Side-chain swaps in a nanobody against a Bacillota glycosyltransferase

The surface that the nanobody covers on this Bacillota glycosyltransferase is largely helical, with aromatic and aliphatic side chains bordered by more polar loops. All structures and outcomes described here are computed predictions of binding, not measurements.

Target sequence: MIFVTVGTHEQSFDRLLIEIDRYAKENCLSKESIVVQKGYSNYELKHVTAQTMFSIEEMSNFYEKADLILTHGGPGSMFPAWILGKPIIAIPRQAKFNEHVDNHQLEFCDFMESKGKLVAVKDISELSNTIDVVMKKVQIKGHESKTQLFLDRFESEVESILGGQR

Starting nanobody: QVQLVETGGGLVQAGGSLRLSCAASGNISRIEVMGWFRQAPGKQRELVAAINSDGIAGYADSVKGRFTISRDNTKGSVYLQMNSLKPEDTAVYYCAAIDYYSIDMEFDYWGRGTQVTVSS

Folding the sequences together gives this model.
């Protein structure tokens, strides 16, 4: 199962939603194979399960069940995938597409990809191939400890800050 | 722009419970992730638990099953219920938060800390 979230931003993210719907149709996926939290986007998805928002319990269940997380590249949406050790494809919102007022998500995704924490997709035409490549790696590669990955990430950064204070 | 203030620390016997609270003020709409760190004397600061605005939480292995983090998005508050406390839980506990504009998932805002002491 693939879980897709676009966050709660009021601007539409139809570029992503259209491509996900097309991917599900072309691969003959069941409607339950991809679940989408679409936020305030206006595009009507036809080949996936989609809602504007899910409850906290539903969101937690979808993150837990997912084999792959697709997200807009925000810290809040990526955090659950990190603590659960889920693979992440991030599609940053871009100002040139009227998806956000600035390009800070591009900076976020570039930095996180440089650290090996996600795969960034900036050109939506690459999304379908990227999904297929990542899903193959998930099936071959084992799982790592979700809690240890989370702890290692934050402990390193906190140690630097504390040293500066003393 | 965001200030964090911890309360609820104190002295407790082993096996006891405490509830920590953290209140955020200022530009709280920018807060994406909130969490609790702790630092024992002579030790590195370590992450205890963190929670996003959707209520999804992560815990350090050493506290899993004993501690529960929760969040009130309307107030910008985060809480840590600590049960079955052990002497090794003795530390200064810090509230921390990640900004919406973070590029590196680092905690941008920090409280001053509250002391938790667990006696044997």
């Amino acid at each position: 199962m693939i879980f897709v979230t676009v966050g709660t931003h009021e601007q539409s993210f139809d570029r992503l939603l259209i491509e996900i719907d097309r991917y599900a149709k072309e691969n003959c996926l069941s409607k339950e194979s991809i679940v989408v939290q679409k936020g305030y986007s206006n595009y009507e998805l036809k080949h996936v399960t989609a809602q504007t928002m899910f409850s906290i319990e539903e969101m937690s269940n979808f993150y837990e069940k997912a084999d792959l997380i697709l997200t807009h590249g925000g810290p809040g949406s990526m955090f659950p995938a990190w603590i659960l050790g889920k693979p992440i494809i991030a599609i940053p919102r871009q100002a040139k597409f009227n998806e956000h007022v600035d390009n800070h998500q591009l900076e976020f995704c570039d930095f996180m990809e440089s650290k090996g924490k996600l795969v960034a997709v900036k050109d939506i035409s690459e999304l379908s191939n990227t999904i297929d490549v990542v899903m193959k790696k998930v099936q071959i590669k084992g799982h790592e400890s979700k809690t240890q990955l989370f702890l290692d990430r934050f402990e390193s950064e906190v140690e630097s800050i504390l040293g500066g204070q003393r | 722009q965001v200030q964090l203030v911890e309360t609820g620390g104190g002295l407790v016997q082993a096996g006891g419970s405490l509830r920590l609270s953290c209140a955020a003020s200022g530009n709280i709409s920018r807060i994406e992730v909130m969490g609790w760190f702790r630092q024992a004397p002579g030790k590195q600061r370590e992450l205890v638990a963190a929670i996003n605005s959707d209520g999804i939480a992560g815990y350090a292995d050493s506290v899993k099953g004993r501690f529960t983090i929760s969040r009130d998005n309307t107030k910008g508050s985060v809480y840590l219920q600590m049960n079955s406390l052990k002497p090794e839980d003795t530390a200064v506990y810090y509230c921390a938060a990640i900004d919406y504009y973070s590029i590196d998932m680092e905690f941008d805002y920090w409280g001053r800390g509250t002391q938790v002491t667990v006696s044997s």

Residues are numbered sequentially along each chain, without an antibody numbering scheme. Each round makes one swap in the best design so far, the incumbent, and is judged against it.

The first round is V33D, in CDR1, where the binder's valine rests against the target's Phe79. The variant ranks far lower, and no reliable pose emerges. A carboxylate is probably a poor partner for a nonpolar ring, since it must shed water without gaining a hydrogen bond.

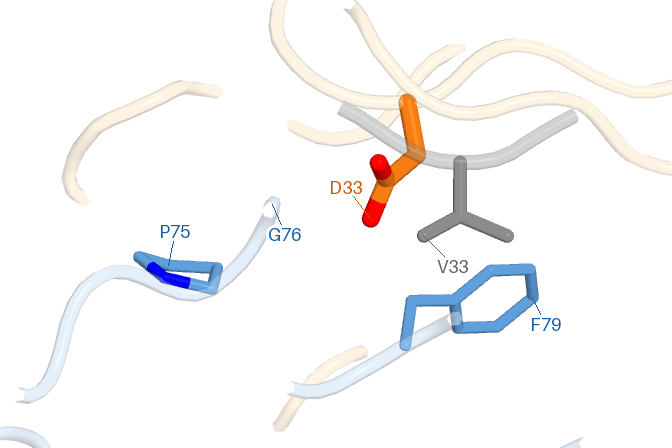
V33D beside the target's Pro75, Gly76 and Phe79, with the old side chain gray, the new one orange and target residues blue. In every panel, a dashed line is a polar contact in that particular model; some don't hold up in repeat predictions, and the text doesn't count them.

Next comes A57Y, replacing a CDR2 alanine that only grazes the target's Ile83. It ranks far worse and cannot be placed with confidence. There may be too little room here for a ring.

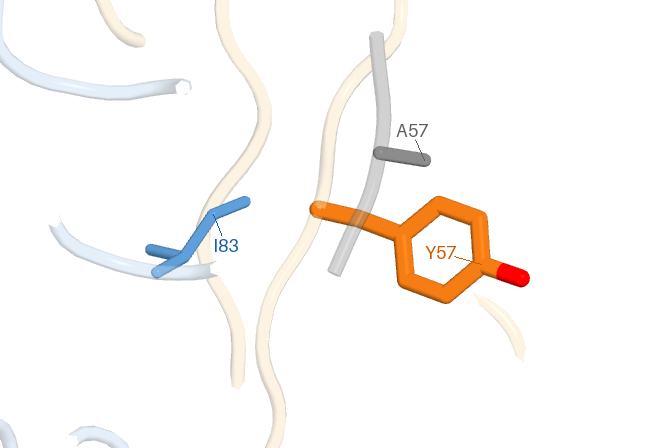
A57Y with the target's Ile83.

D99E lengthens a CDR3 aspartate that lies at the edge of contact with the target's Pro75. The ranking falls steeply, and the pose becomes uncertain. So faint a contact does not explain this, though the aspartate may help shape its loop.

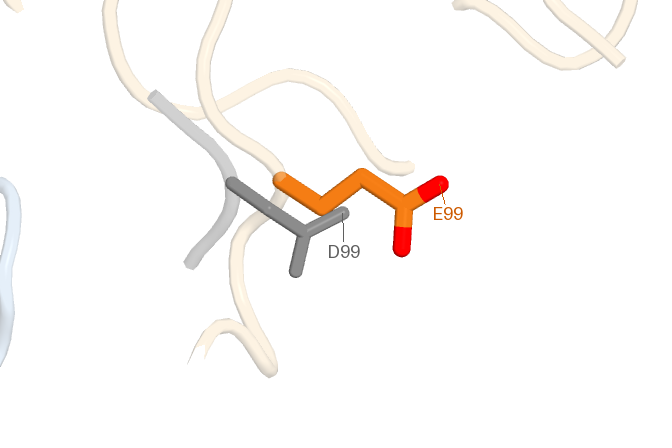
D99E, with no target residue near enough to draw.

Further along CDR3, D104W replaces an aspartate lying against the target's Phe111. This design also ranks far lower. Pairing two aromatic rings might seem favorable, but there is no dependable pose to show what the tryptophan does.

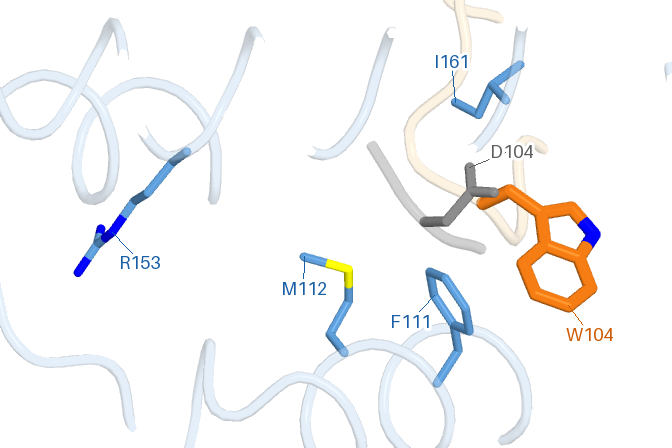
D104W among the target's Phe111, Met112, Arg153 and Ile161.

A57L returns to the alanine beside the target's Ile83. Leucine ranks far worse and leaves the complex without a convincing arrangement. Taken with tyrosine, it suggests that bulk is the difficulty, whether aromatic or aliphatic.

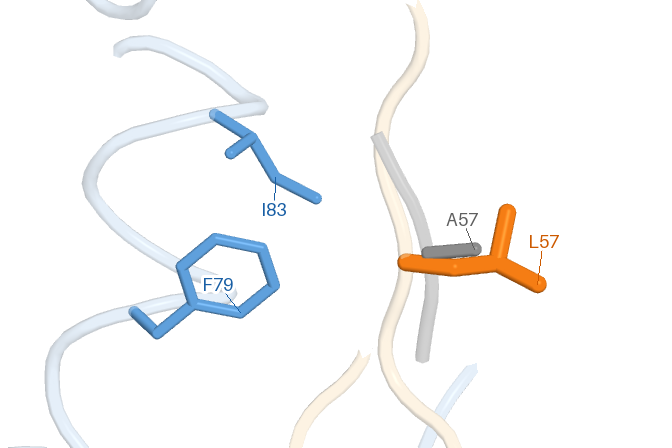
A57L laid onto the earlier design's pose, with the target's Phe79 and Ile83.

F107L exchanges the CDR3 phenylalanine that meets the target's Phe154. The variant ranks much lower, again with no trustworthy pose. Leucine keeps the nonpolar character, so the ring's size or flat shape may matter. The starting design remains the incumbent.

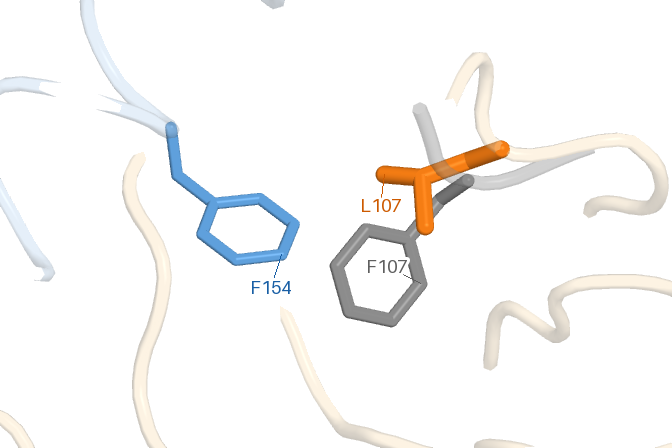
F107L with the target's Phe154.

A57P puts proline in place of the alanine that skims the target's Ile83. It ranks higher and becomes the incumbent. The pose shifts, leaving the proline lightly against the target's Ile56 and Ser60, while the binder's own Ile56 gains contact with the target's Ile56. The binder's Glu32 loses its hydrogen bond to the backbone of target Gly76, and its framework Leu47 leaves target Phe150 and Phe154. Proline plausibly stiffens CDR2 while staying compact, unlike leucine or tyrosine.

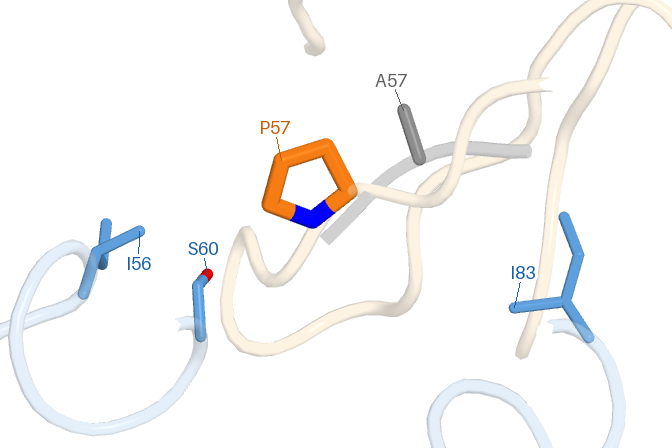
A57P with the target's Ile56, Ser60 and Ile83.

N52Y alters a CDR2 asparagine that sits against the target's Gly76 and hydrogen-bonds to its backbone. The result ranks far below the incumbent and has no settled pose. A small amide can approach the exposed backbone of a glycine closely, whereas tyrosine probably both breaks the bond and crowds the site.

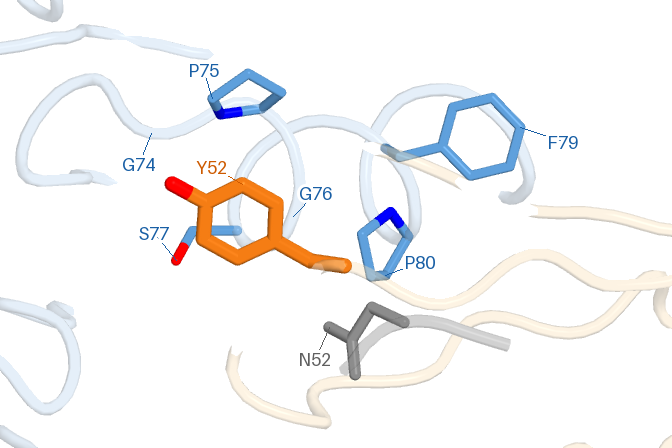
N52Y near the target's Gly74, Pro75, Gly76, Ser77, Phe79 and Pro80.

S102A removes the hydroxyl from a CDR3 serine that brushes the target's Pro75 and Phe108. The ranking is essentially unchanged, and the serine stays. Alanine keeps only the slight contact with Phe108, and the hydroxyl appears to contribute little.

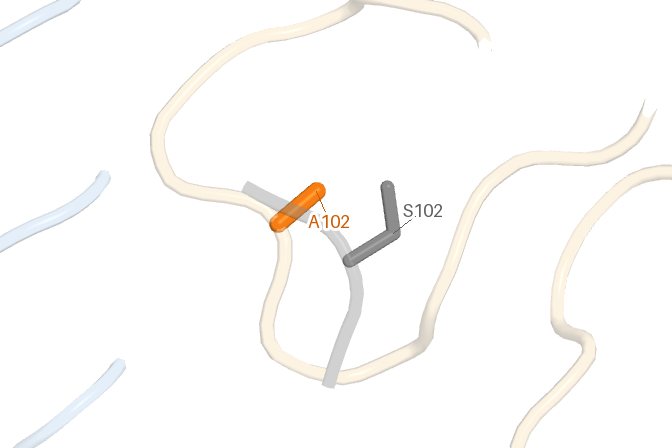
S102A, with no target residue within drawing range.

D104A trims the binder aspartate that leans on the target's Phe111. It ranks about level and is not adopted. Alanine still reaches Phe111, although the binder's Met105 loses contact with target Phe79. The negative charge seems dispensable.

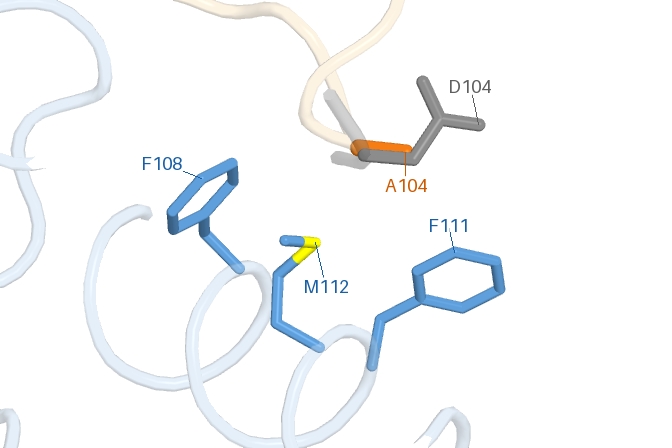
D104A with the target's Phe108, Phe111 and Met112.

D104F offers the target's Phe111 a phenyl ring in place of that same aspartate. The variant ranks far worse and yields no credible pose. It echoes tryptophan, but without a modelled interface the cause stays open.

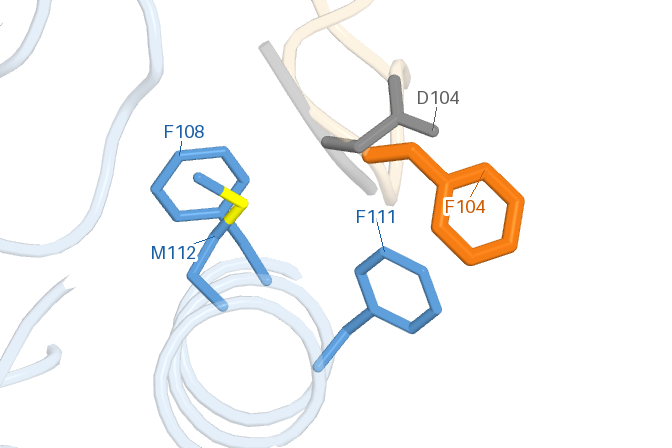
D104F laid onto the earlier design's pose, with the target's Phe108, Phe111 and Met112.

S53I changes a CDR2 serine that has no consistent contact with the target. It ranks better and joins Pro57 in the incumbent. The isoleucine makes no lasting contact either, but the binder's Glu32 regains its bond to the backbone of target Gly76, and the binder's Tyr100 now meets target Pro75 and hydrogen-bonds to Gln105. The benefit is presumably indirect, perhaps from a branched side chain steadying the neighboring loops.

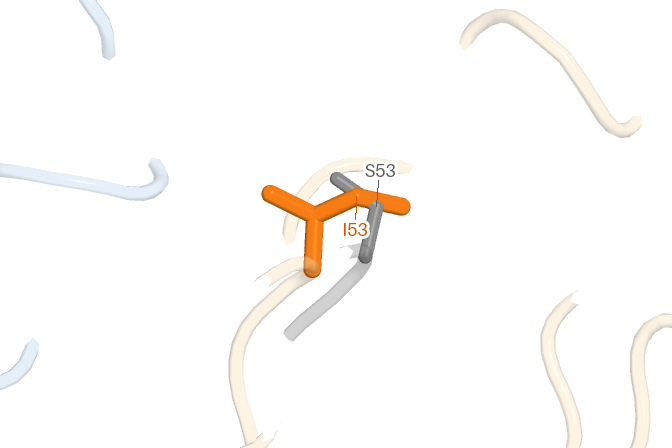
S53I, with no target residue close enough to show.

G58H adds a side chain to a CDR2 glycine that hardly reaches the target's Ile83. The design ranks far higher, and the swap is carried forward. Histidine lies against Ile83, while in CDR3 the binder's Ile98 gains target Phe79 and its Met105 gains target Met78. The ring likely covers nonpolar surface that glycine leaves bare, helping the binder to seat more fully.

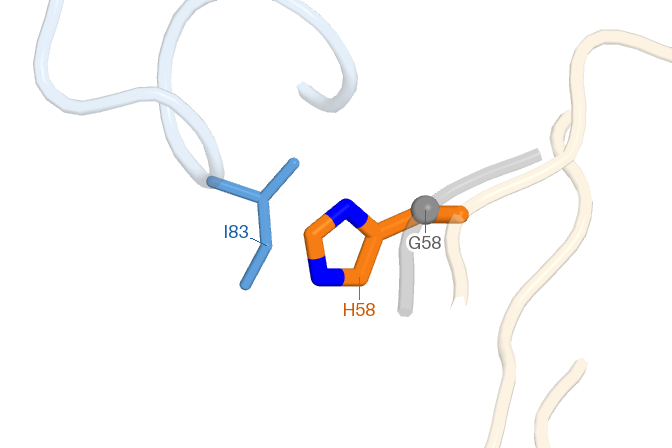
G58H with the target's Ile83.

Y101F takes the hydroxyl from a CDR3 tyrosine that hydrogen-bonds to the target's Asp102 and rests on its His104. This ranks lower, so the incumbent stands. Phenylalanine stays on His104 and bonds to it through the binder's backbone, but the link to Asp102 is gone, as is the bond from binder Tyr100 to target Gln105. The hydroxyl, a good donor to a carboxylate, apparently helps anchor the loop.

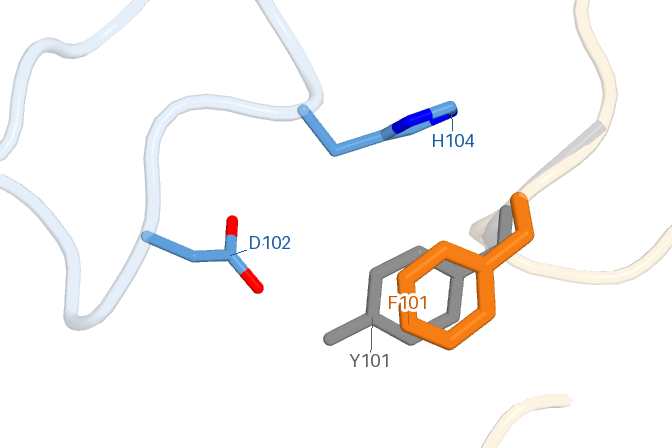
Y101F with the target's Asp102 and His104.

H58L replaces the binder histidine lying on the target's Ile83. The two designs rank about equally, and histidine is retained. Leucine spreads across the target's Phe79, Pro80, Ile83 and Leu84, and the two Ile56 residues meet, but the binder's Leu47 loses target Ile83. Covering this patch seems to matter more than which of these side chains does it.

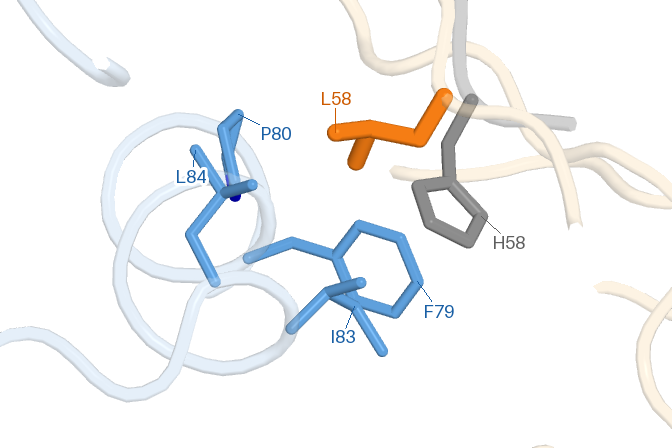
H58L with the target's Phe79, Pro80, Ile83 and Leu84.

Y100E changes a well-connected CDR3 tyrosine, which lies against the target's His100 and His104, hydrogen-bonds to its His100 and Gln105, and bonds to His104 through the backbone. The ranking scarcely moves, and tyrosine stays. Glutamate hydrogen-bonds to both histidines and still lies on His104, though the Gln105 bond disappears, along with a backbone bond from binder Ser102 to His104. A carboxylate suits histidine partners, which may offset those losses.

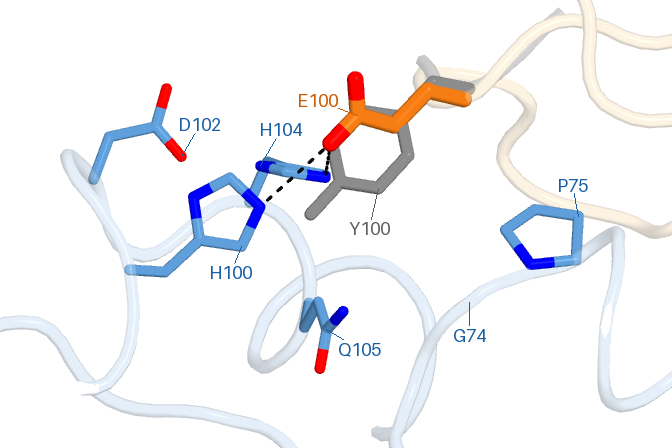
Y100E among the target's Gly74, Pro75, His100, Asp102, His104 and Gln105.

D104Y revisits the binder aspartate beside the target's Phe111. It ranks on a par with the incumbent and is not kept. Tyrosine extends over the target's Phe111, Met112, Lys115 and Lys117, and binder Ile103 gains target Glu107, while binder Met105 loses target Phe108. Size alone therefore cannot account for the tryptophan and phenylalanine results. Those swaps were made in earlier incumbents, which may matter, but the contacts do not resolve the difference.

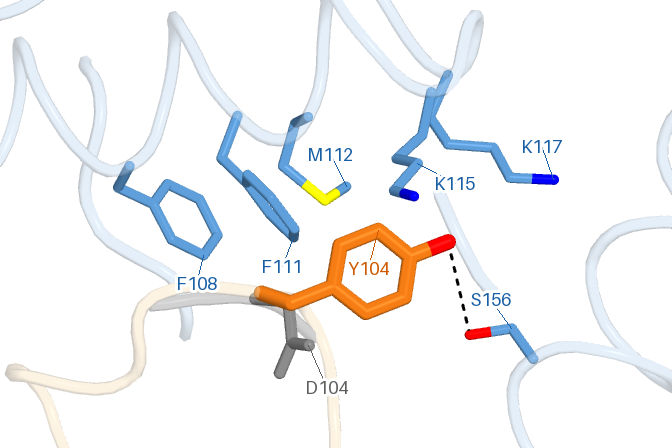
D104Y, with the old binder laid onto the new pose, near the target's Phe108, Phe111, Met112, Lys115, Lys117 and Ser156.

Y101L substitutes leucine for the binder tyrosine that engages the target's Asp102 and His104. It ranks far worse. Like phenylalanine, leucine touches His104 and bonds to it through the backbone, while the Asp102 bond and the link from binder Tyr100 to target Gln105 are lost. The steeper fall suggests that a flat ring against the histidine counts as well as the hydroxyl.

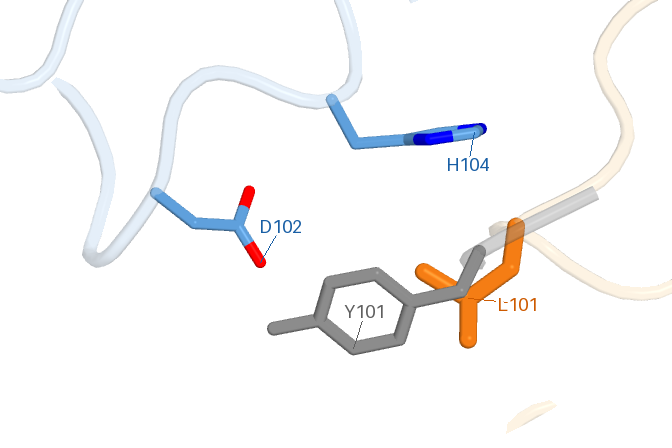
Y101L with the target's Asp102 and His104.

The best design overall is S53I+A57P+G58H, which ranks far higher than the start and has a confidently predicted interface.

Final nanobody: QVQLVETGGGLVQAGGSLRLSCAASGNISRIEVMGWFRQAPGKQRELVAAINIDGIPHYADSVKGRFTISRDNTKGSVYLQMNSLKPEDTAVYYCAAIDYYSIDMEFDYWGRGTQVTVSS

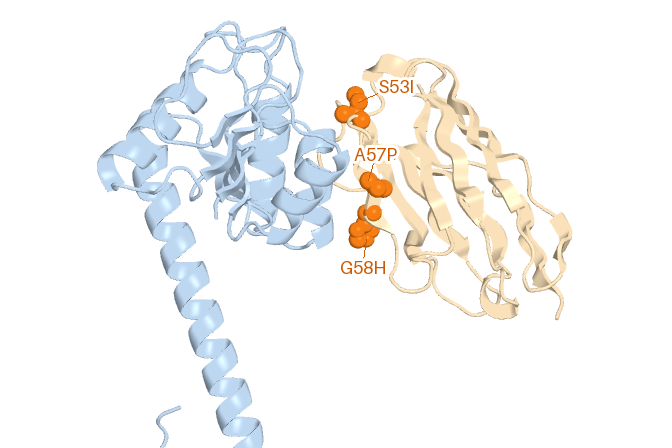
The whole final complex, with the target pale blue, the binder pale orange and side chains that differ from the start as orange spheres.

The predictions favor a binder that covers the target's hydrophobic surface and secures its polar edges. Target Phe79 is central, surrounded by the binder's Val33, Ala50, Ile98, Met105 and Phe107, the last having moved from target Phe154. Binder Met105 also reaches the target's Pro75, Met78, Trp82, Phe108 and Met112, and binder Ile56 covers its Met59, Ser60, Tyr63 and Pro80, although neither position was varied. In CDR2, the favored pattern is isoleucine at 53, a compact proline at 57, and histidine or leucine at 58 to cover target Ile83.

At the polar edges, the binder's Glu32 and Asn52 hold the backbone of target Gly76, and its Tyr101 supplies both a ring for target His104 and a hydroxyl for target Asp102. Binder position 100 accepts tyrosine or glutamate, 102 serine or alanine, and 104 aspartate, alanine or tyrosine. The predictions disfavor a negative charge at binder position 33, bulk at 52 or 57, lengthening the aspartate at 99, and removing the hydroxyl at 101 or the ring at 101 or 107. Tryptophan and phenylalanine at 104 also fare poorly in the designs where they were tried.